# Antibody design against an ArnR1-like winged helix-turn-helix domain

The site on this target posed a mixed chemical problem. Its helices and neighbouring strands and loops exposed arginines among tyrosines and aliphatic side chains, so a binder had to accommodate positive charge while covering nonpolar surface. The target was an ArnR1-like winged helix-turn-helix domain-containing protein from a Candidatus Bathyarchaeota archaeon, and the binder was an antibody Fv.

Target sequence: MRGGARREGTPRLDGLRRFLKAVKELGPTSVYHAARESGLPYITAYRYTRYCLEKGLMASLRESGRGSLQLILTERGQKLLEALKALAAPEPAA

Starting heavy and light chains: VH: QVQLQQSGAELARPGASVKLSCKASGYTFEYFEMSWVKQRTGQGLEWIGENNIFLGFTYHNEKFRGKATLTADKSSSTAYVQLSSLTSEDSAVYFCARVFKPEGMDYWGQGTLVTVSA VL: DVLMTQTPLSLPVSLGDQASISCRSSQSLLDKYGDNLLEWYLQKPGQSPKLLIYKASDRASGVPDRFSGSGSGTDFTLKISRVEAEDLGVYYCFQSRKSPLTFGGGTKLEIK

Predicted complex (target, then binder):
């Protein structure tokens, strides 16, 4: 078995950073458009949406109750994005 | 393969309620929205509402607010519409359809006939 | 509500003909990303509707290339380059831009 299974399912910091950045730049935005902007598979983007809503990193807006979920980044989400950007930045001397 | 299997025909009296089911297979149920569409005999299609099962909220056509209640059971991969206070205007075929935005209603159930008669 | 008006209501054709169906919306269906949130569905006699076209011009999986959609904003067209017997039924346009989501009244494609 060993090397035959794909890596599974915990949120990756790079994917989460891209997702938060997409919502920041596009927001208010749908899960679909945030997924496309962040380069995440659609199902992964839904899992990240649930995570971000549960952790208070994003909030959802329902446009006048008329049927589209829109995501926005919260203050907590913005702080995490900044931290993740710092973690992902290459060394300046490089 | 994606399949949506709807419950059998319903015969109901005015004032009653019925609960229609739509069992999904062949995909991860909660990751896709489920729409419900009404079609009266010989007539066109009318959107009832949509359930975002993953995030746990619904949208309704205002015409159906109070008439149709959309729910889902993730453990059985089944979506429901409950129609309350039935009148002859509710006699129709009711379809469930999976939604993959922005593509739309890409897979449909076979429909459930509801007949309301005194 | 967004009103969706289809013309014609009935379109008699001979097999092999080109067919053209119009759908007009009372409000623009263009979203902020430049996509027209308009879909076309076919309901064959005795069957459930089937998705043909989304975003006004994109064919759904498995839809033959004789089906093409065009248009933007408020005016949309579905064309069938060579009608086959399996294409007969009622065509509906559908907008998903604004709640409540609404269908057009339908266009019946039939042999004459």
């Amino acid at each position: 078995m060993r090397g035959g299974a794909r890596r599974e399912g915990t949120p990756r910091l790079d994917g989460l950073r891209r997702f938060l950045k997409a919502v920041k730049e596009l927001g208010p935005t749908s899960v679909y458009h945030a997924a496309r902007e962040s380069g995440l598979p659609y199902i992964t983007a839904y899992r990240y949406t649930r995570y971000c809503l549960e952790k208070g990193l994003m909030a959802s807006l329902r446009e006048s109750g008329r049927g589209s979920l829109q995501l926005i980044l919260t203050e907590r989400g913005q702080k995490l994005l900044e931290a993740l950007k710092a973690l992902a930045a290459p060394e300046p001397a490089a | 393969q994606v399949q949506l299997q709807q419950s059998g025909a319903e015969l109901a009296r005015p004032g009653a309620s019925v609960k229609l089911s739509c069992k999904a297979s062949g995909y991860t149920f909660e990751y896709f929205e489920m729409s419900w569409v009404k079609q009266r005999t010989g007539q066109g299609l009318e959107w009832i509402g949509e359930n975002n099962i993953f995030l746990g909220f619904t949208y309704h056509n205002e015409k159906f607010r109070g008439k149709a209640t959309l729910t889902a059971d993730k453990s059985s991969s089944t979506a429901y519409v409950q129609l309350s206070s039935l009148t002859s205007e509710d006699s129709a075929v009711y379809f469930c359809a999976r939604v993959f935005k922005p593509e739309g209603m890409d897979y449909w159930g076979q429909g459930t006939l509801v007949t309301v008669s005194a | 509500d967004v009103l969706m008006t289809q013309t014609p209501l009935s379109l008699p054709v001979s097999l092999g003909d080109q067919a053209s169906i119009s759908c007009r919306s009372s409000q623009s269906l263009l979203d902020k990303y430049g996509d027209n949130l308009l879909e076309w569905y076919l309901q064959k006699p005795g069957q459930s509707p089937k998705l043909l076209i989304y975003k006004a011009s994109d064919r759904a999986s498995g839809v033959p290339d004789r089906f093409s959609g065009s248009g933007s904003g408020t005016d949309f067209t579905l064309k069938i380059s060579r009608v086959e017997a399996e294409d007969l039924g009622v065509y509906y346009c559908f907008q998903s831009r604004k709640s409540p989501l609404t269908f057009g009244g339908g266009t019946k494609l039939e042999i004459k």

All structures were modelled, and every statement about binding was a prediction drawn from the modelled interface, not a measurement. Antibody residues are marked heavy or light and numbered sequentially along each chain.

## 1. Heavy Lys101

Replacing heavy lysine 101 with valine increased predicted affinity over the starting design. This CDR-H3 position only grazed the target before and after, but valine removed a positive charge near target Arg66, which may have helped. Nearby contacts shifted, with heavy Tyr31 gaining packing against target Tyr46 and heavy Glu33 losing its hydrogen bond to it. This design became the current lead.

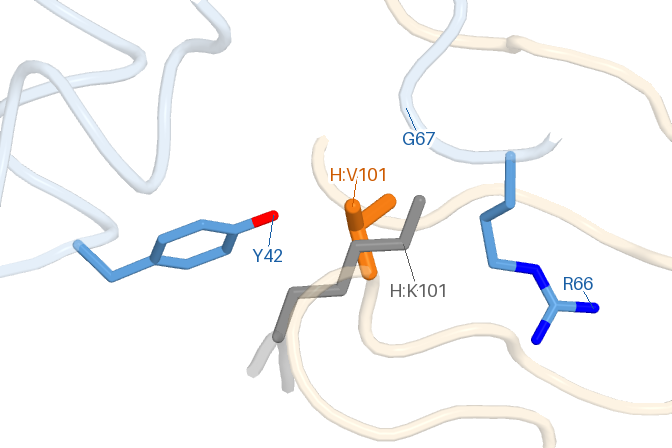
Heavy lysine 101 to valine near target Tyr42, Arg66 and Gly67, with the old side chain gray, the new one orange and the target blue. Dashes in these pictures mark polar contacts in a single prediction; a bond that most other predictions lack is treated as absent in the text.

## 2. Heavy Asn52 and Asp106

Heavy asparagine 52 to glutamate, together with heavy aspartate 106 to serine, ranked better. Neither original residue held a steady contact. Afterwards heavy Glu52, in CDR-H2, brushed target Leu69, heavy Ser106 still made no lasting contact, and heavy Val101 packed against target Arg66. An acid plausibly suited this basic region, but the two effects could not be separated. Both replacements were kept.

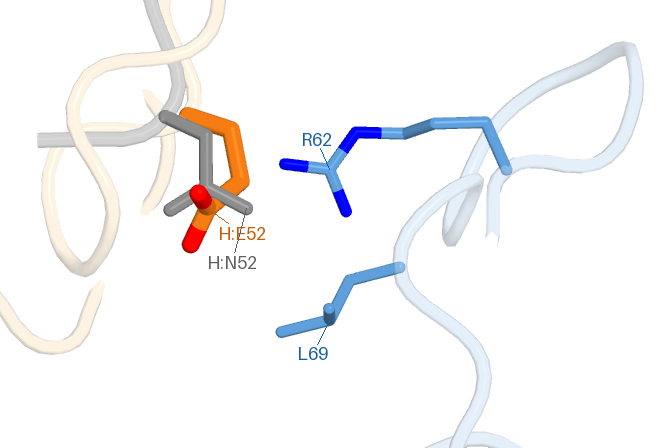
Heavy asparagine 52 to glutamate, with target Arg62 and Leu69.

## 3. Light Ser96 and Arg97

Light serine 96 to glutamate with light arginine 97 to isoleucine was far inferior by the score. In CDR-L3 of the current lead, Ser96 lay against target Arg66 and shared a backbone-to-backbone hydrogen bond with it, while Arg97 skimmed target Ser64 and Gly65. The new complex could not be modelled reliably, leaving the cause unresolved.

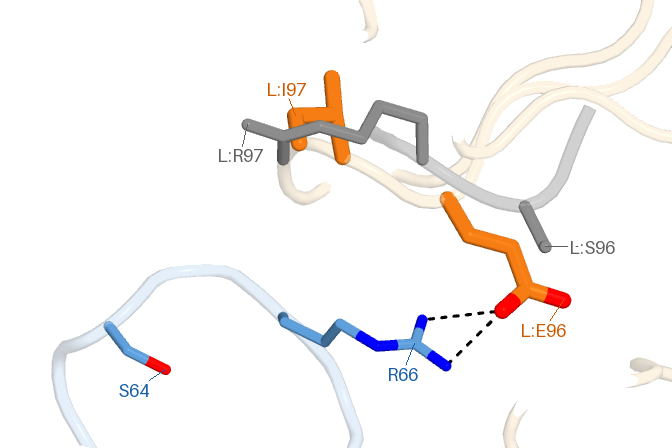
Light serine 96 to glutamate and arginine 97 to isoleucine, with target Ser64 and Arg66.

## 4. Light Ser99

Light serine 99 to threonine was predicted to be helpful and was carried forward. Both residues hydrogen-bonded to target Ser64 and the backbone of target Gly65. Threonine kept the hydroxyl and added a methyl group that may have steadied CDR-L3. Elsewhere, heavy Phe54 regained a backbone hydrogen bond to target Arg50 and packed against target Leu69.

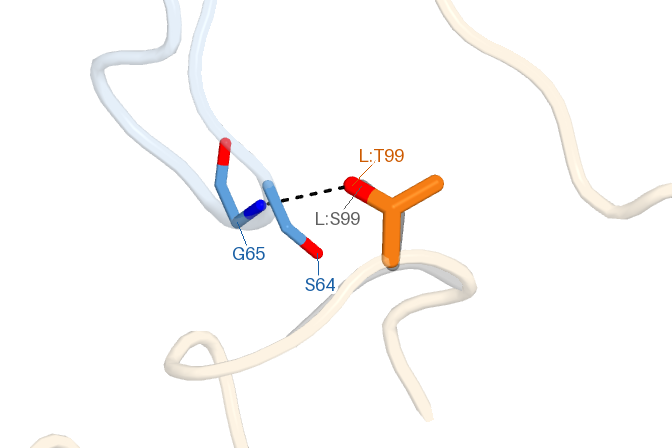
Light serine 99 to threonine, with target Ser64 and Gly65.

## 5. Light Ser96

With light serine 96 changed to glutamine, the design was expected to be a much weaker binder than the current lead. Glutamine preserved the backbone hydrogen bond and packing with target Arg66, though heavy Phe54 lost target Leu69. These contacts hardly explained so large a drop; perhaps the position had room only for a small side chain.

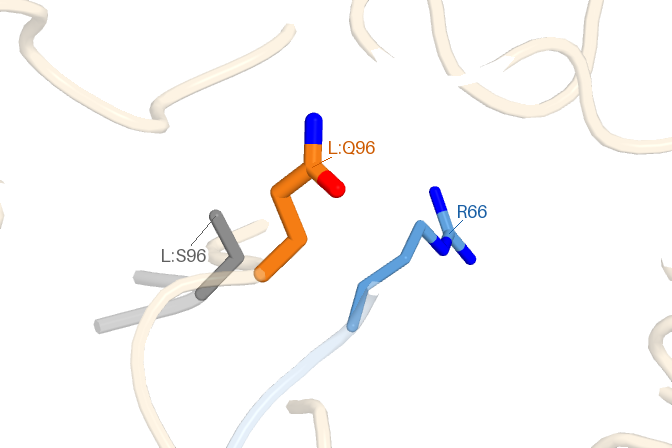
Light serine 96 to glutamine, with target Arg66.

## 6. Heavy Glu33 and Phe100

Pairing heavy glutamate 33 to leucine with heavy phenylalanine 100 to isoleucine ranked far worse. Position 33 remained marginal, whereas isoleucine lost the packing that Phe100 had made against target Tyr42. Heavy Glu52 gained contacts with target Tyr46, but heavy Tyr31 and Phe54 lost some of theirs along that helix. Removing either the ring or the acid could have been responsible.

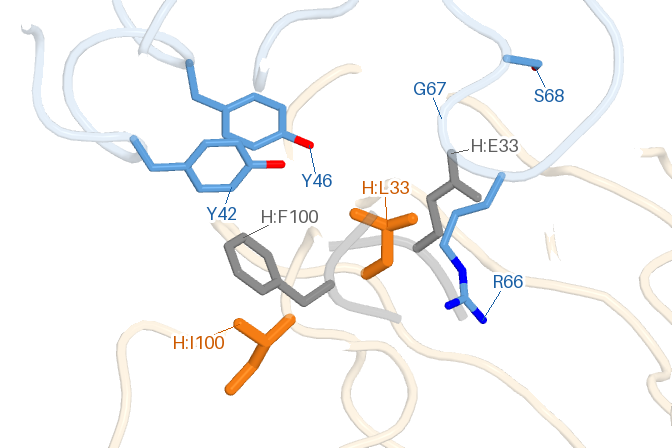
Heavy glutamate 33 to leucine and phenylalanine 100 to isoleucine, with target Tyr42, Tyr46 and Arg66.

## 7. Heavy Phe54

Predicted affinity decreased sharply with heavy phenylalanine 54 to tyrosine. The CDR-H2 phenylalanine had nestled among target Tyr46, Thr49, Arg50 and Leu69, with its backbone hydrogen-bonded to Arg50. Tyrosine retained only the packing against Tyr46 and Arg50, and heavy Leu55 lost target Leu53. The added hydroxyl probably kept the ring from seating fully.

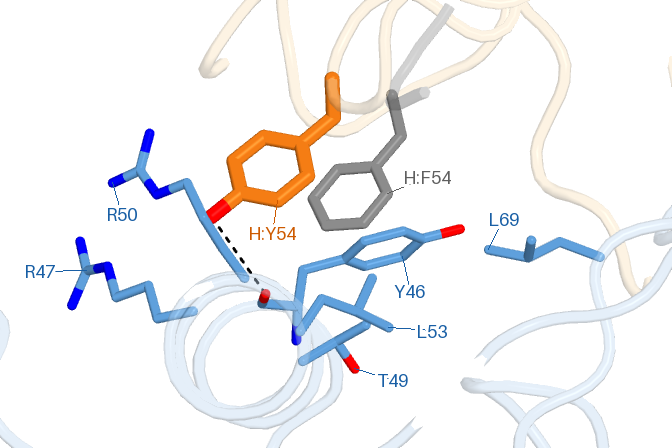
Heavy phenylalanine 54 to tyrosine, with target Tyr46, Thr49, Arg50 and Leu69.

## 8. Heavy Tyr31

Heavy tyrosine 31 to tryptophan was predicted to be very harmful. This CDR-H1 residue kept its packing against target Ile43 and Tyr46 and now also reached target Arg47, but heavy Phe54 parted from target Leu69. The larger ring may have displaced its neighbours from the helix.

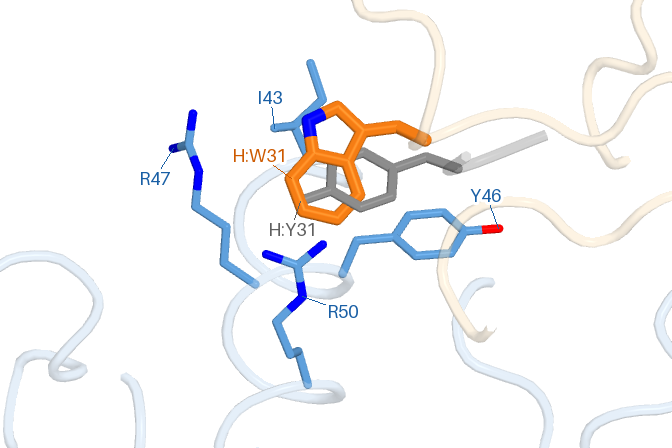
Heavy tyrosine 31 to tryptophan, with target Ile43, Tyr46 and Arg47.

## 9. Heavy Gly104

Heavy glycine 104 to alanine was inferior by the score. Both residues made only glancing contact with target Arg66, and heavy Phe54 again lost target Leu69. The local contacts offered no explanation, although CDR-H3 may have needed glycine's backbone freedom.

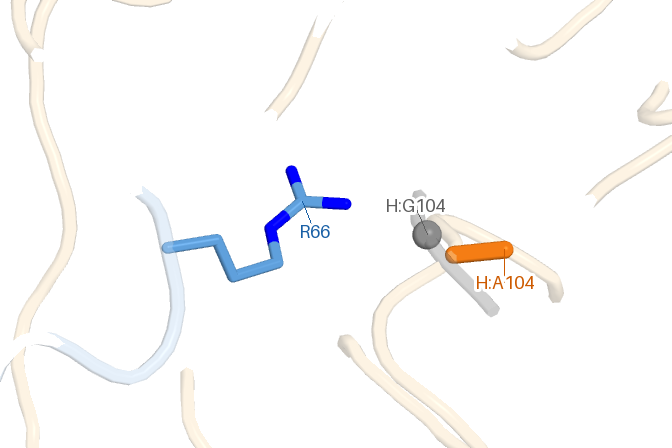
Heavy glycine 104 to alanine, with target Arg66.

## 10. Heavy Phe57

Changing heavy phenylalanine 57 to aspartate lowered predicted affinity. The CDR-H2 ring had rested against target Arg62. Aspartate kept contact and added a salt bridge, while light Leu101 lost its packing against target Arg66. An exposed ion pair, which competes with water, was apparently a poor trade for an aromatic face against arginine.

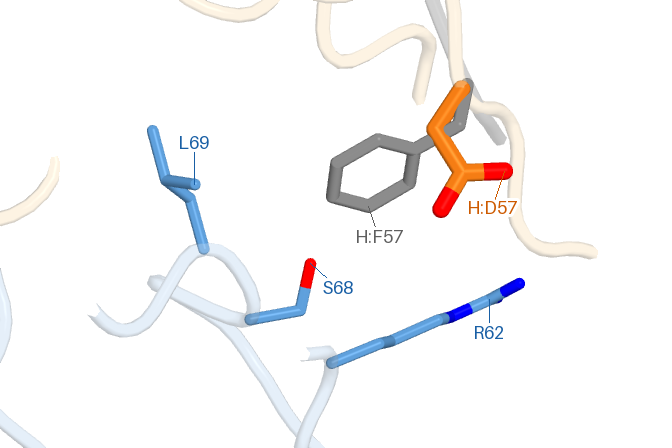
Heavy phenylalanine 57 to aspartate, with target Arg62, Ser68 and Leu69.

## 11. Heavy Glu30 and Phe57

Heavy glutamate 30 to tyrosine plus heavy phenylalanine 57 to leucine ranked far below the current lead. The replacements removed the acid that paired with target Arg50 and the ring that covered target Arg62. No trustworthy binding arrangement emerged, and this design alone could not apportion the loss.

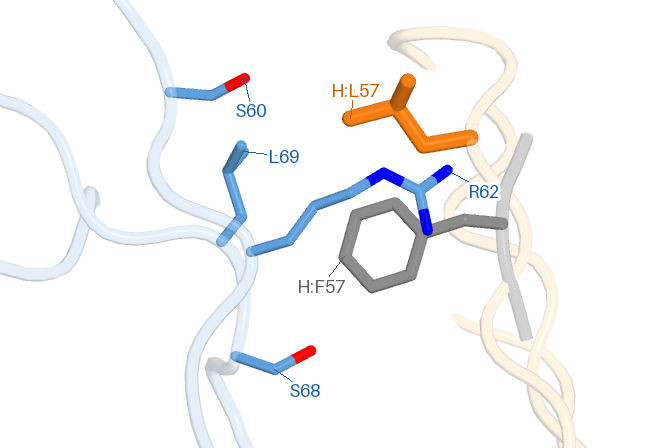
Heavy phenylalanine 57 to leucine, with target Ser60, Arg62, Ser68 and Leu69.

## 12. Heavy Phe57

Heavy phenylalanine 57 to valine gave what was expected to be a weaker binder. Valine scarcely reached target Arg62, and the backbone hydrogen bond from heavy Phe54 to target Arg50 disappeared. A short, branched side chain probably could not supply the ring's broad surface.

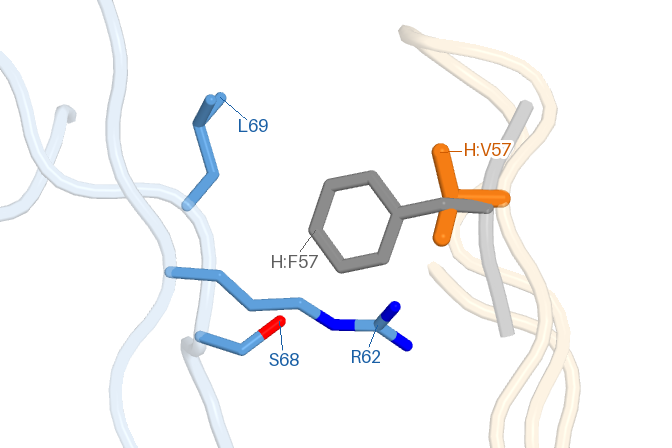
Heavy phenylalanine 57 to valine, with target Arg62, Ser68 and Leu69.

## 13. Heavy Thr28

Heavy threonine 28 to aspartate was superior by the score and became the current lead. At this CDR-H1 position, a faint touch on target Ile43 became steady packing. No salt bridge formed, so any benefit from the charge was presumably a longer-range attraction to the basic site.

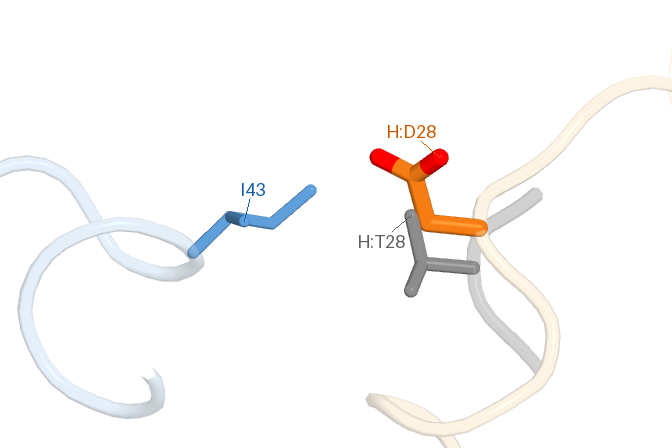
Heavy threonine 28 to aspartate, with target Ile43.

## 14. Heavy Phe54 and light Ser96

Combining heavy phenylalanine 54 to leucine with light serine 96 to leucine greatly decreased predicted affinity. The first removed the ring between target Tyr46 and Leu69, and the second added bulk beside target Arg66. The modelled complex was too uncertain to implicate either individually.

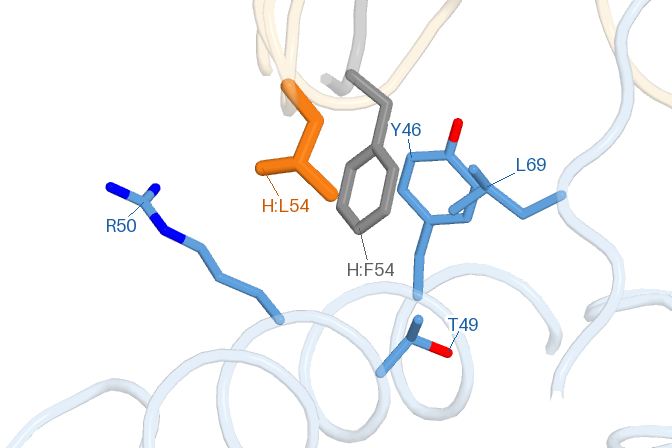
Heavy phenylalanine 54 to leucine, with target Tyr46, Thr49, Arg50 and Leu69.

## 15. Heavy Phe54

Heavy phenylalanine 54 to aspartate ranked worse. Aspartate formed a salt bridge with target Arg50 and still touched target Tyr46, but gave up the backbone hydrogen bond and the packing against target Thr49, Arg50 and Leu69. As with tyrosine, the loss suggested that this spot preferred phenylalanine's nonpolar shape.

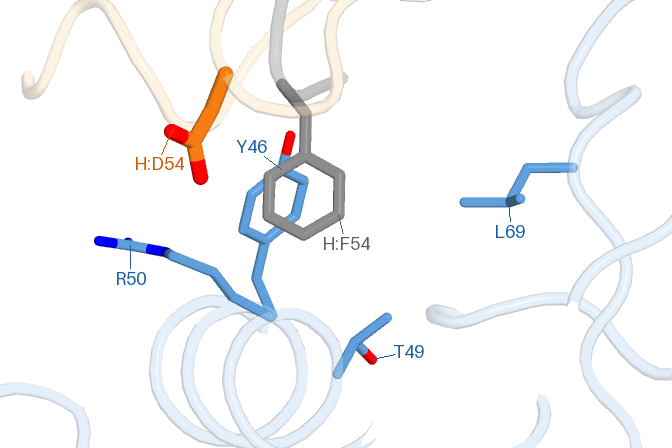
Heavy phenylalanine 54 to aspartate, with target Tyr46, Thr49, Arg50 and Leu69.

## 16. Heavy Phe57

On its own, heavy phenylalanine 57 to leucine was predicted to be harmful. Leucine only brushed target Arg62, heavy Glu52 lost its salt bridge to that arginine, and the packing of heavy Asp28 and Phe54 loosened. The drop was milder than in design 11, hinting that replacing heavy Glu30 had added to that loss, although the leads differed.

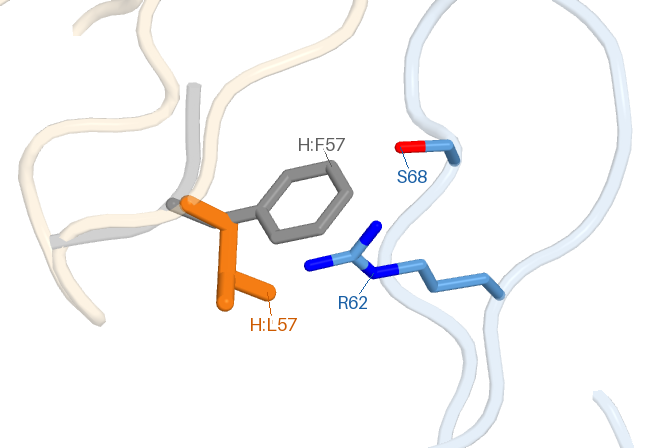
Heavy phenylalanine 57 to leucine, with target Arg62 and Ser68.

## The final design

Design 13 was the best overall and ranked far better than the start, with a confidently predicted interface. It carried heavy Asp28, Glu52, Val101 and Ser106, and light Thr99.

Final sequences: VH: QVQLQQSGAELARPGASVKLSCKASGYDFEYFEMSWVKQRTGQGLEWIGENEIFLGFTYHNEKFRGKATLTADKSSSTAYVQLSSLTSEDSAVYFCARVFVPEGMSYWGQGTLVTVSA VL: DVLMTQTPLSLPVSLGDQASISCRSSQSLLDKYGDNLLEWYLQKPGQSPKLLIYKASDRASGVPDRFSGSGSGTDFTLKISRVEAEDLGVYYCFQSRKTPLTFGGGTKLEIK

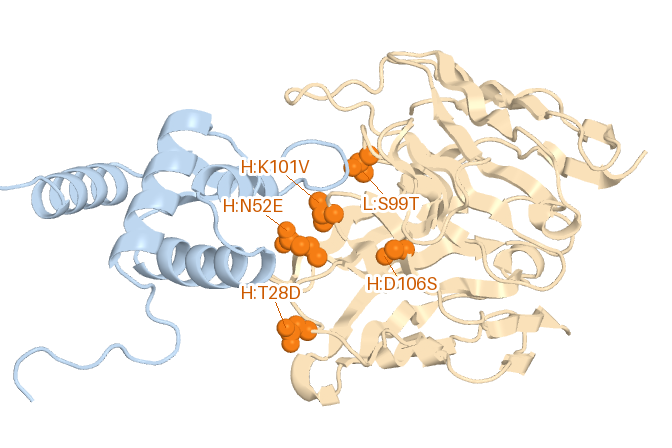
The final complex, with the target pale blue, the antibody pale orange and side chains that differ from the start as orange spheres.

## What the predictions favored

The predictions favored closely fitted aromatic rings: heavy Phe54 among target Tyr46, Thr49, Arg50 and Leu69, heavy Tyr31 against target Ile43 and Tyr46, and heavy Phe57 against target Arg62. Heavy Phe100 covered target Tyr42, though it was never replaced alone.

Acids complemented those rings. In the final model, heavy Glu30 paired with target Arg50, heavy Glu52 with target Arg62, and heavy Glu50 and light Glu39 with target Arg66. Aspartate was preferred to threonine at heavy 28, and valine to lysine at heavy 101. Along the target loop from Ser64 to Arg66, compact residues were favored: light Ser96, light Thr99 and heavy Gly104.

The predictions argued against enlarging the rings at heavy 31 and 54, shrinking the one at heavy 57, adding bulk at light 96 or heavy 104, and trading a well-packed phenylalanine for a salt bridge.